W39 is the only tryptophan on the patch of protein studied here. It sits in a strand, and its neighbors on the surface include the aromatic Y42, Y49 and F54 and the acidic D35, D36 and E52. The target is a DUF551 domain-containing protein from Betaproteobacteria, possibly just one domain of it.

Target sequence: MHLNPLQRLLRWISVEESLPDSDLTVMTFSPVGSDDPVWLGYWDGEFWYSAEGFRIFVTHWMEFPEPPTEASHGA

The binder is an antibody Fv, with residues numbered sequentially along each chain.

Starting design: VH: EVQLQQPGPVLVKPGPSVKISCKASGFTFTDHFMHWVKQSHGKSLEWIGLVIPASGKTYYNQQFKGKATLTVDTSSSTAYMDLNSLTSEDSAVYYCTRFYFLRRGEDVWGTGTTVTVSS VL: QIVLTQSPALMAASPGEKVTITCSVSSSVFFFLLHWYQQKSETSPKPWIYGTSNLASGVPVRFSGSGSGTSYSLTISSMEAEDAATYYCQQFFDHTSTFGGGTKLEIK

In silico complex, binder last:
């Protein structure tokens, strides 16, 4: 993880700053050519795709928050 | 016009393999996943798997691992499915599809290829 | 692996009747990833309802969809003869997809 502690407070991360792990589903901001500019997608190591399986242009991304503490303990 | 063209019916013997093509036109082939679906006569739809044309990565329904192999040729905008070790249970209509779920276009279903495996 | 279970497998309705077809999902899915297809004899399936409640192009307004979590439905407010078909639910998430077993709807 290349985020500093303040960045882990769930904020939009520029793709010019960093990219998520390959094939990790994240929230994506795609400002051009879309009726739903905030959606689900992933970086595959070369391209960005929507969760629906087509290429998208992404400027920013954000990890999903971790599940509530009770559901996530023991991970 | 967006199209996925498949060959017509094929009749094959048990044992060997068959390779079914799916020629895409009217859209950018490398921007979409290509899925394959099986439908036996009078039966429901079964998802076989998908291939990502831009990278060649594949994902399979567990029931079809070892049975089906999905590939692409991006220079010809063609997806392929190879079915091996043919038995009568492989007799079905096979569709290639581009699922898009209507957010950025419509789903496109291939013309379908009927495979009949008989001795 | 997510399993989609459709109910009923087979039903008939008279013209004008309200029809409800259900799709139960073995674990909760995002509602915007649950879709419905209509298939008539000797044709490929057609997109019908996407993202739970959005009608595909050309689908009559008497159709509607609803649901969330593990329970989804397709409803026809007033059955017409042309609605006789097989309906499938589908989900696709994280590189995998599954279909329901289908509901064959006949006209009485």
């Amino acid at each position: 993880m290349h985020l500093n502690p303040l960045q882990r407070l769930l904020r939009w991360i520029s793709v010019e700053e960093s990219l998520p792990d390959s094939d990790l589903t994240v929230m994506t901001f795609s400002p051009v050519g879309s009726d739903d500019p905030v959606w689900l997608g992933y970086w595959d190591g070369e391209f960005w795709y929507s969760a629906e399986g087509f290429r998208i242009f992404v400027t920013h991304w954000m990890e999903f928050p971790e599940p509530p503490t009770e559901a996530s303990h023991g991970a | 016009e967006v199209q996925l063209q498949q060959p017509g019916p094929v009749l094959v013997k048990p044992g060997p393999s068959v390779k079914i093509s799916c020629k895409a036109s009217g859209f950018t082939f490398t921007d979409h996943f290509m899925h394959w679906v099986k439908q036996s006569h009078g039966k429901s739809l079964e998802w076989i798997g998908l291939v990502i044309p831009a990278s060649g990565k594949t994902y399979y329904n567990q029931q079809f691992k070892g049975k089906a192999t999905l590939t692409v040729d991006t220079s010809s905008s063609t997806a392929y499915m190879d079915l091996n070790s043919l038995t009568s249970e492989d007799s079905a209509v096979y569709y290639c599809t581009r699922f898009y779920f209507l957010r950025r276009g419509e789903d496109v279903w291939g013309t379908g290829t009927t495979v009949t495996v008989s001795s | 692996q997510i399993v989609l279970t459709q109910s009923p497998a087979l039903m008939a309705a008279s013209p004008g009747e309200k029809v409800t077809i259900t799709c139960s999902v073995s674990s909760s899915v995002f509602f915007f990833l649950l879709h419905w297809y209509q298939q008539k004899s000797e044709t490929s399936p057609k997109p019908w309802i996407y993202g739970t409640s959005n009608l595909a192009s050309g689908v009559p307004v008497r159709f509607s969809g609803s649901g969330s979590g593990t329970s989804y439905s397709l409803t026809i407010s007033s059955m017409e003869a042309e609605d006789a078909a097989t309906y499938y639910c589908q989900q696709f998430f994280d590189h995998t997809s599954t279909f329901g077993g289908g509901t064959k709807l006949e006209i009485k």

Nothing here comes from an assay: every structure is predicted, and every outcome is a computed judgment of the interface. In each round, a script makes replacements in the best design so far, the incumbent. The first incumbent is the starting design, which the calculation cannot place on the target with confidence.

## Round 1: four loops

Heavy-chain F33W and K57P, together with light-chain F30L and F92N, leave the calculation indifferent. Neither version settles into a dependable position, so there are no contacts to compare, and the starting design stays.

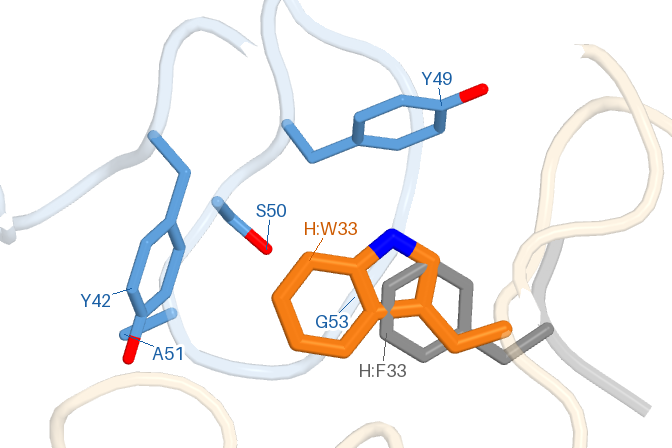
Heavy-chain F33W near target Y42, Y49 and G53, with the old side chain in gray, the new one in orange and target residues in blue. Each close-up shows one of several predicted models, with close polar atoms joined by dashes; the discussion ignores those that don't recur across predictions.

## Round 2: heavy-chain 99

Heavy-chain F99P makes no real difference to the calculation. Proline restricts the backbone at the start of CDR-H3, but the antibody's placement remains uncertain and the replacement is not kept.

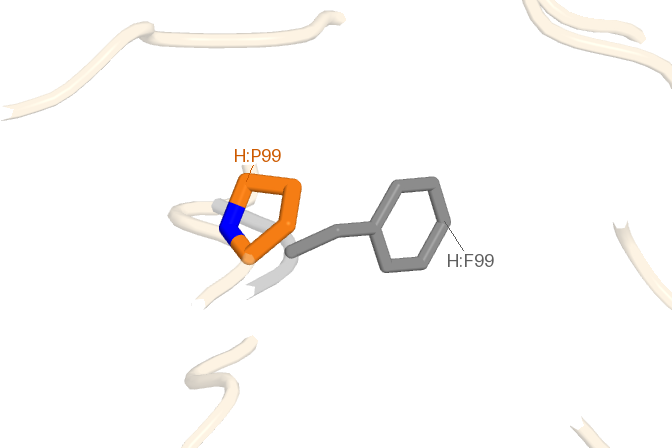
Heavy-chain F99P, with no target residue near enough to draw.

## Round 3: CDR-H1 and CDR-H3

Heavy-chain T30Q, D31Q, F33H and R103W are disfavored by the calculation. With no trustworthy complex before or after, contacts cannot explain the drop. The starting design remains the incumbent.

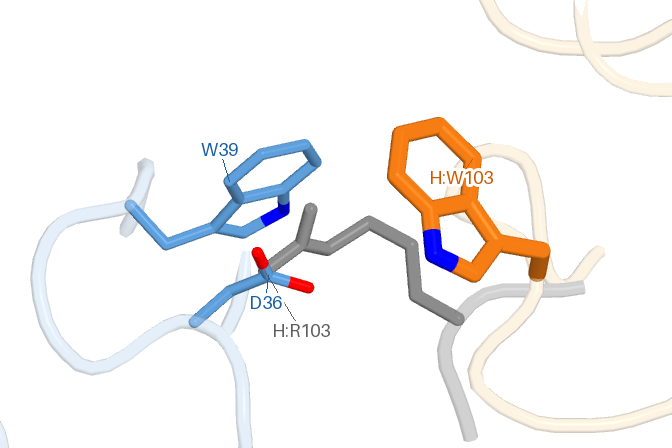
Heavy-chain R103W near target D36 and W39, with the old binder laid onto the new pose.

## Round 4: CDR-H1 and the light chain

Heavy-chain T30D and H32Y, with light-chain F32L and D94K, are strongly favored by the calculation, and all four are carried forward.

A defined interface now appears. Light-chain K94, in CDR-L3, hydrogen-bonds to target T25 and the backbone of D23, lies against Y42 and A51, and makes a backbone-to-backbone hydrogen bond with A51. Lysine suits this spot, with a long stem for the aromatic ring and a positive tip for nearby oxygens, whereas the old aspartate could have been repelled by target D23.

Heavy-chain Y32 rests against target F54, heavy-chain D30 only grazes R55, and light-chain L32 has no consistent partner. K94 is a tempting explanation, but no replacement is isolated here, so the credit is shared.

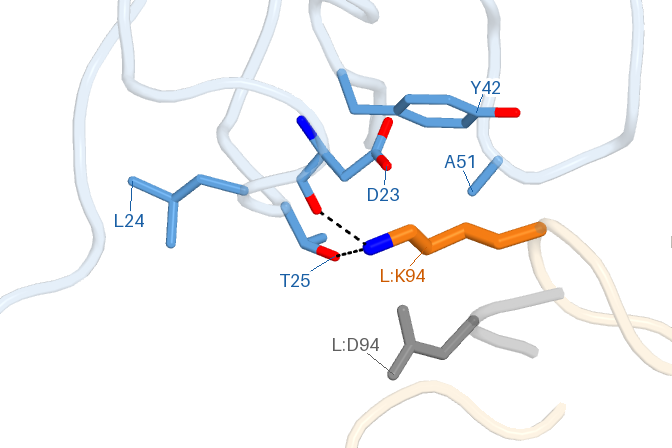
Light-chain D94K among target D23, T25, Y42 and A51.

## Round 5: three heavy-chain positions and light-chain 94

The calculation strongly disfavors heavy-chain Y32F, F33M and R103Y combined with light-chain K94L. The complex becomes unreliable again, and the round 4 design stays.

Leucine cannot make the side-chain hydrogen bonds of light-chain K94. The set also removes heavy-chain R103, which hydrogen-bonds to target S34, and the ring of heavy-chain F33, which lies against Y49 and G53. Any of these could contribute.

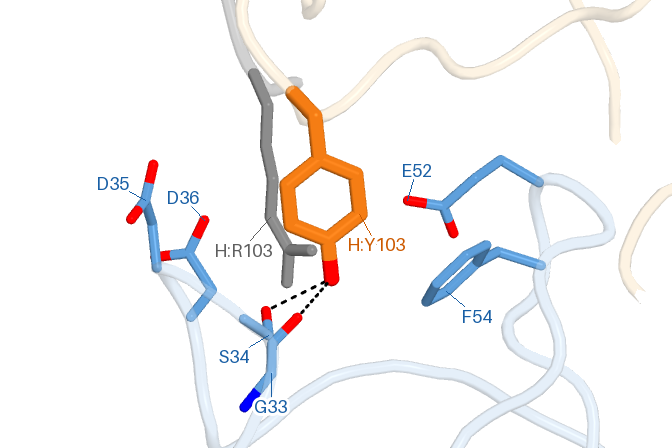
Heavy-chain R103Y beside target S34, D35, D36 and E52.

## Round 6: along CDR-H3

Heavy-chain F99P, F101W, L102N and R103H are favored by the calculation, giving a new incumbent.

At heavy-chain 103, a hydrogen bond to target S34 gives way to a histidine that both hydrogen-bonds to D35 and rests against it, a reasonable match for an acidic loop. The other positions explain little. Heavy-chain N102 gives up leucine's contact with target W39 and E52 without finding a stable partner, P99 loses a faint touch on E52, and W101 merely brushes E52, as phenylalanine did. The gain belongs to the whole set.

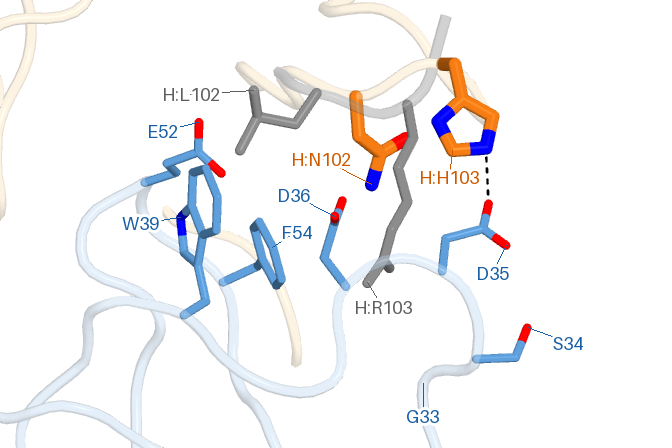
Heavy-chain R103H and L102N near target S34, D35, W39 and E52.

## Round 7: heavy-chain 104

On its own, heavy-chain R104W is strongly disfavored by the calculation and is dropped. The arginine only skims target D35, yet without it the antibody cannot be placed reliably.

So light a contact does not account for the result. Positive charge may help near target D35 and D36, or tryptophan may disturb the shape of CDR-H3.

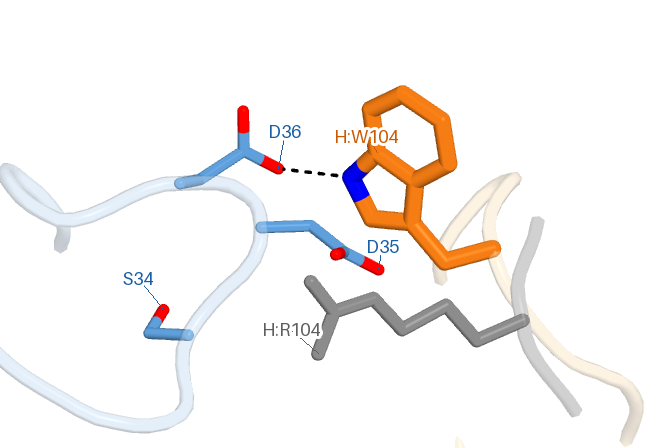
Heavy-chain R104W beside target S34, D35 and D36.

## Round 8: the first loop of each chain

Heavy-chain D31Q, Y32E and F33P, plus light-chain F31W, are heavily disfavored by the calculation. No credible complex remains, and the incumbent holds.

In the incumbent, heavy-chain D31 and F33 pair their backbones with target R55 and G53, while heavy-chain Y32 contacts F54 between them. Proline lacks the backbone NH often needed for such pairing, and glutamate is a poor partner for a phenyl ring. The larger light-chain W31 may also fit badly where phenylalanine met target L40 and F64.

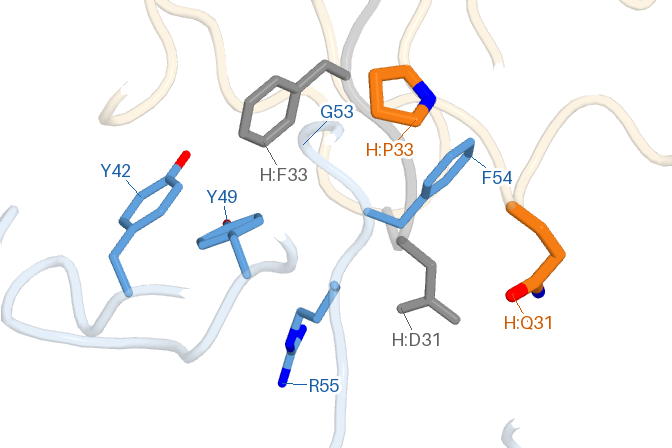
Heavy-chain F33P and D31Q near target Y49, G53, F54 and R55.

## Round 9: heavy-chain 100

The calculation strongly favors heavy-chain Y100G, and this design takes over as the incumbent.

The tyrosine lay against target F54, which glycine hardly reaches. The gains are elsewhere: heavy-chain P99 meets target G53, heavy-chain A54 meets R55, and heavy-chain D30 makes a backbone hydrogen bond to R55. Heavy-chain D31 stops resting against R55, though it has a salt bridge to it in this design.

Further along CDR-H3, N102 now hydrogen-bonds to target S34 and the D35 backbone, and H103 to target D36 and E52. Glycine probably gives the loop room or flexibility to seat itself better. A side chain can touch the target and still hold a design back.

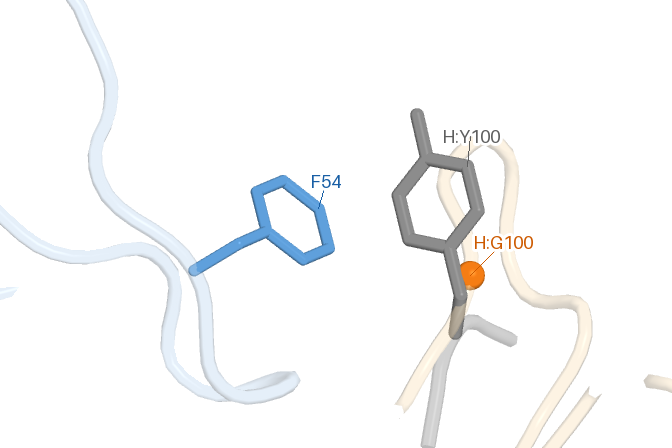
Heavy-chain Y100G next to target F54.

## Round 10: three heavy-chain loops and CDR-L3

Heavy-chain F33W, A54R and N102S, with light-chain F92L, are strongly disfavored by the calculation and are discarded.

Heavy-chain R54 still touches target F47 but brings its positive charge close to target R55, where alanine fitted without repulsion. Heavy-chain S102 leaves target S34 and D35 for E52. Heavy-chain W33 adds contact with target Y42, while light-chain L92 loses G53 and scarcely reaches E52. Heavy-chain K57 also loses its hydrogen bond to the target D44 backbone. The charge clash is a plausible culprit, but it is not tested alone.

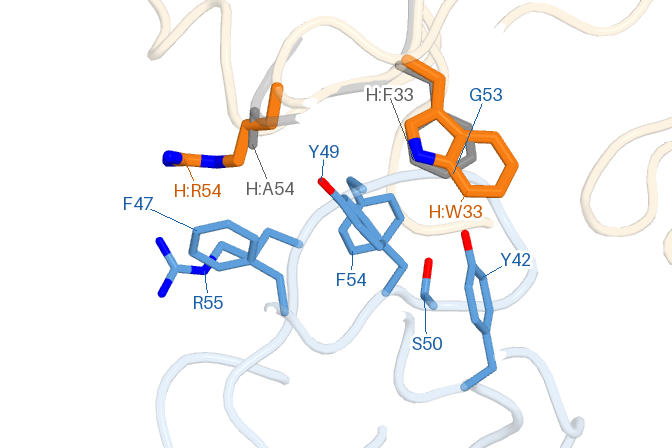
Heavy-chain F33W and A54R near target Y42, F47, Y49 and R55.

## Round 11: heavy-chain 100 again

Heavy-chain G100P is disfavored by the calculation, so glycine stays.

Both residues make only glancing contact with target F54. With proline, however, heavy-chain D30 and A54 lose their hold on target R55, and heavy-chain W101 leaves G33. New contacts, including heavy-chain H103 with target F54, evidently do not compensate. Glycine outperforming both tyrosine and proline suggests that backbone freedom matters here.

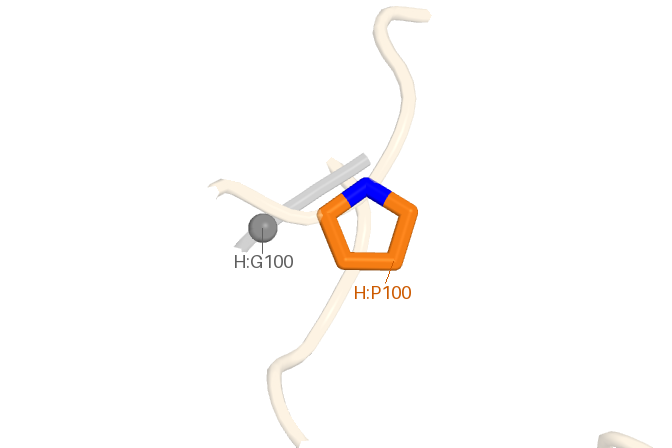
Heavy-chain G100P, with no target residue close enough to be shown.

## Round 12: CDR-H3 and the light chain

The calculation strongly disfavors heavy-chain N102L and H103R together with light-chain F30I and K94N. The placement turns uncertain, and the incumbent is unchanged.

The heavy-chain pair restores the starting residues. Leucine cannot reproduce asparagine's side-chain hydrogen bonding, and arginine may not fit as histidine does against target W39 and E52. Light-chain 30 loses the ring that met target F64, and asparagine at light-chain 94 lacks lysine's reach and charge. These possible costs cannot be separated.

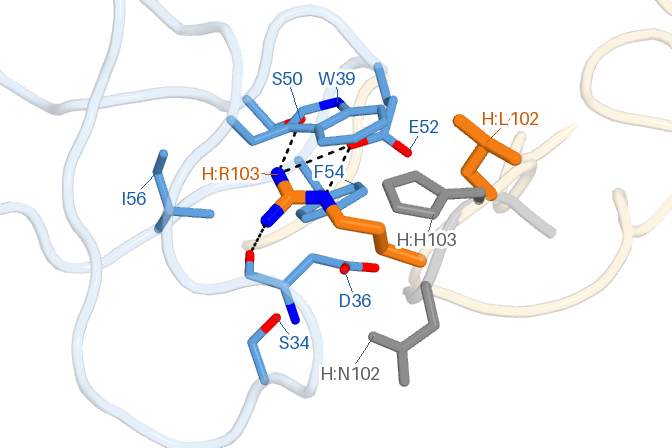
Heavy-chain H103R and N102L near target S34, D36, W39 and E52.

## Round 13: heavy-chain 33

Tried alone, heavy-chain F33W is strongly disfavored by the calculation, and phenylalanine is retained.

Tryptophan keeps the contacts with target Y49 and G53, including the backbone hydrogen bond, and adds Y42. But heavy-chain A54 leaves target R55, heavy-chain K57 loses its hydrogen bond to D44, and light-chain K94 no longer rests on A51. The bigger ring seems to nudge neighboring loops out of position. It could therefore explain much of round 10 without any charge clash.

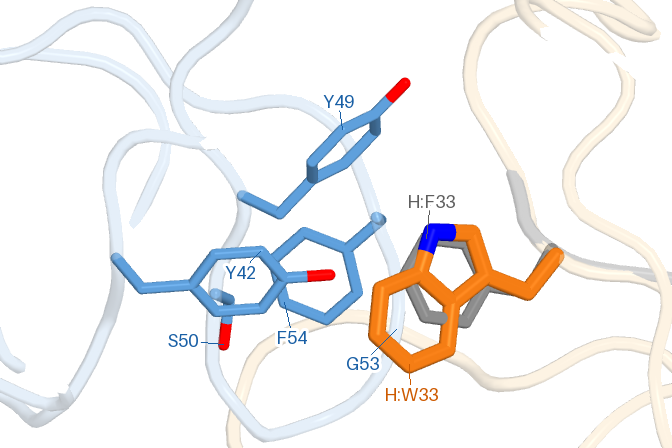
Heavy-chain F33W against target Y42, Y49 and G53.

## Round 14: CDR-H2 and both third loops

Heavy-chain I52V, A54W and H103L, along with light-chain F92H, are sharply disfavored by the calculation. They leave no dependable complex and are not kept.

Valine shortens a side chain that reached target Y49, and tryptophan puts bulk where alanine met target F47 and R55. Leucine cannot supply histidine's side-chain hydrogen bonds near target D36 and E52, and light-chain 92 becomes more polar beside E52 and G53. Which matters most is unresolved.

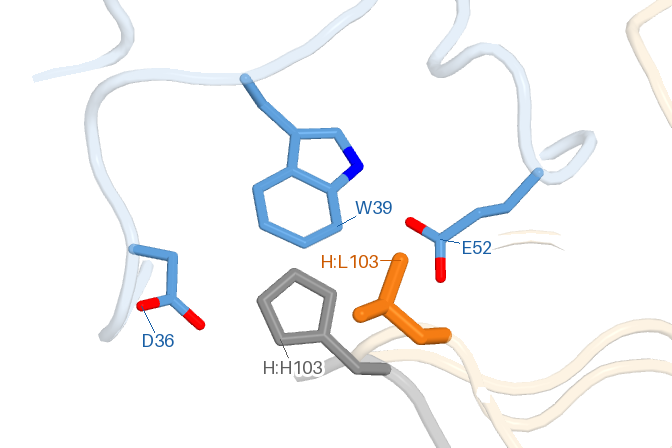
Heavy-chain H103L near target D36, W39 and E52.

## Round 15: light-chain 92

Light-chain F92L is about neutral in the calculation, so the incumbent keeps its phenylalanine.

Leucine still rests on target E52 but loses G53, and a few nearby contacts go too, including the backbone hydrogen bond from heavy-chain H103 to E52. The ring appears dispensable, which makes this replacement an unlikely main cause of the drop in round 10.

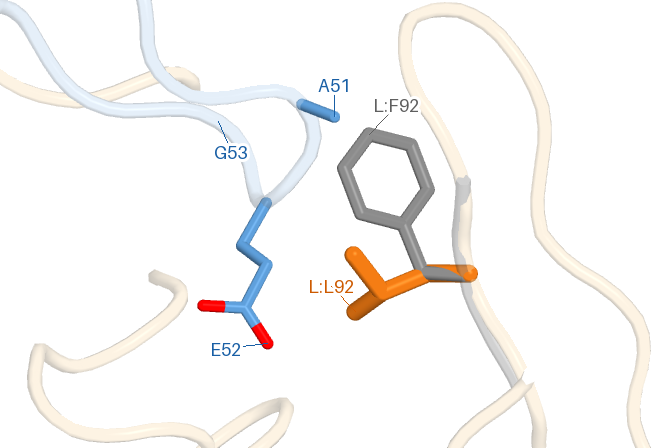
Light-chain F92L beside target A51, E52 and G53.

## Round 16: heavy-chain 102

The calculation disfavors heavy-chain N102T, and asparagine stays.

Like serine earlier, threonine hydrogen-bonds to target E52 in place of S34 and D35. Heavy-chain W101 loses target G33 and S34, and heavy-chain P99 loses G53, while heavy-chain H103 and R104 pick up F54. Being polar is apparently not enough: asparagine's longer amide may be what keeps CDR-H3 against the target's G33 to D35 stretch.

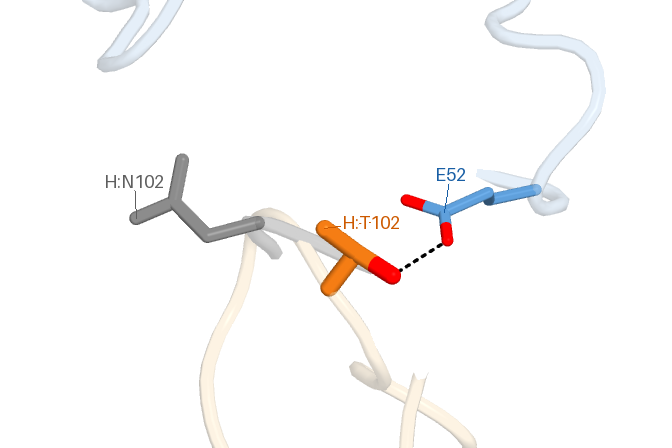
Heavy-chain N102T near target E52, with the old binder laid onto the new pose.

## Round 17: light-chain 94

Light-chain K94R is neither favored nor disfavored by the calculation, and lysine remains.

Arginine preserves the hydrogen bonds to target D23, T25 and A51 and the contact with Y42. It adds a salt bridge to D23, with no clear computed benefit. Either long, positive side chain seems to serve.

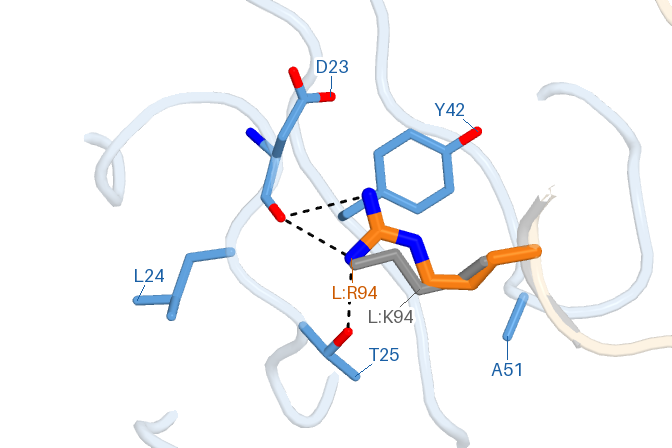
Light-chain K94R among target D23, T25, Y42 and A51.

## Round 18: CDR-H1 and light-chain 94

Heavy-chain D31W, Y32W and F33L, combined with light-chain K94R, are strongly disfavored by the calculation. The antibody loses its well-defined position, and the incumbent stands.

Since light-chain K94R was neutral alone, suspicion falls on CDR-H1. The replacements there remove the salt bridge to target R55, enlarge the ring beside F54, and take away the ring against Y49 and G53.

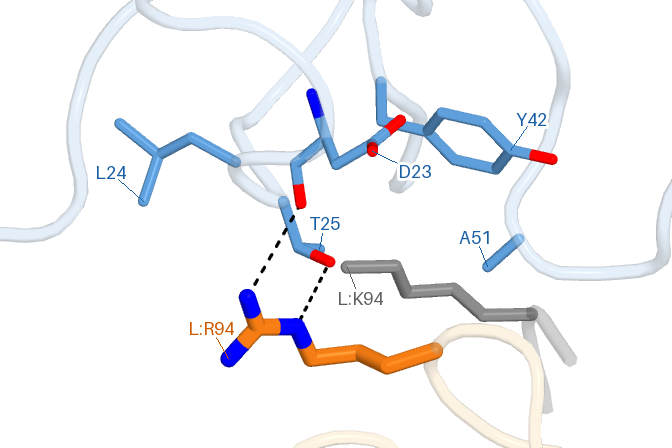
Light-chain K94R near target D23, T25, Y42 and A51.

## The resulting design

The best design overall comes from round 9. It carries heavy-chain T30D, H32Y, F99P, Y100G, F101W, L102N and R103H, and light-chain F32L and D94K. The calculation favors it strongly over the start and predicts its interface with confidence, though whether it really binds is unknown.

Final design: VH: EVQLQQPGPVLVKPGPSVKISCKASGFTFDDYFMHWVKQSHGKSLEWIGLVIPASGKTYYNQQFKGKATLTVDTSSSTAYMDLNSLTSEDSAVYYCTRPGWNHRGEDVWGTGTTVTVSS VL: QIVLTQSPALMAASPGEKVTITCSVSSSVFFLLLHWYQQKSETSPKPWIYGTSNLASGVPVRFSGSGSGTSYSLTISSMEAEDAATYYCQQFFKHTSTFGGGTKLEIK

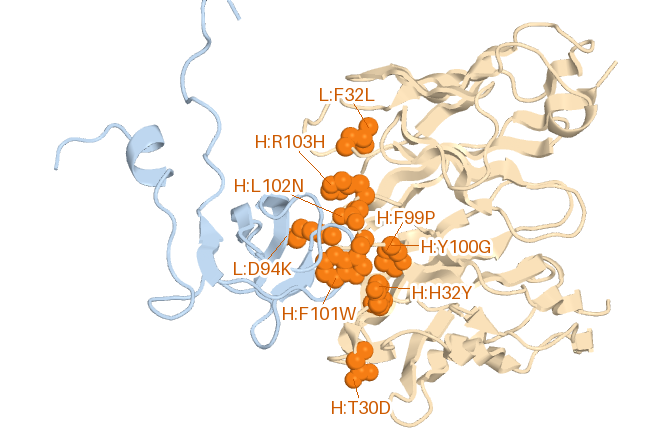
The whole final complex, with the target in pale blue, the binder in pale orange and side chains that differ from the start as orange spheres.

## What this target wants

The predictions favor a CDR-H1 that pairs its backbone with target G53 and R55, with heavy-chain aspartate 31 for R55, tyrosine 32 for F54 and phenylalanine 33 for Y49. Nearby, heavy-chain I52 and the small A54 contact target Y49 and F47, and K57 pairs with D44. Of these positions, only 33 is tested alone.

In CDR-H3, they favor glycine at 100 and asparagine at 102, both supported by single replacements. The modelled loop also spreads W101 over target G33, S34, F54 and I56, and sets H103 against target W39, within hydrogen-bonding reach of D36 and E52.

On the light chain, they favor lysine or arginine at 94, by target D23, T25 and Y42. Hydrophobic light-chain F30, F31, L33 and F93 cover target F64, L40, W39 and A51, and light-chain 92 accepts phenylalanine or leucine.

The predictions argue against tryptophan at heavy-chain 33 or 104, tyrosine or proline at heavy-chain 100, and threonine at heavy-chain 102. Less certainly, they discourage positive charge beside target R55. An added contact counts for little here if it displaces those of the neighboring loops.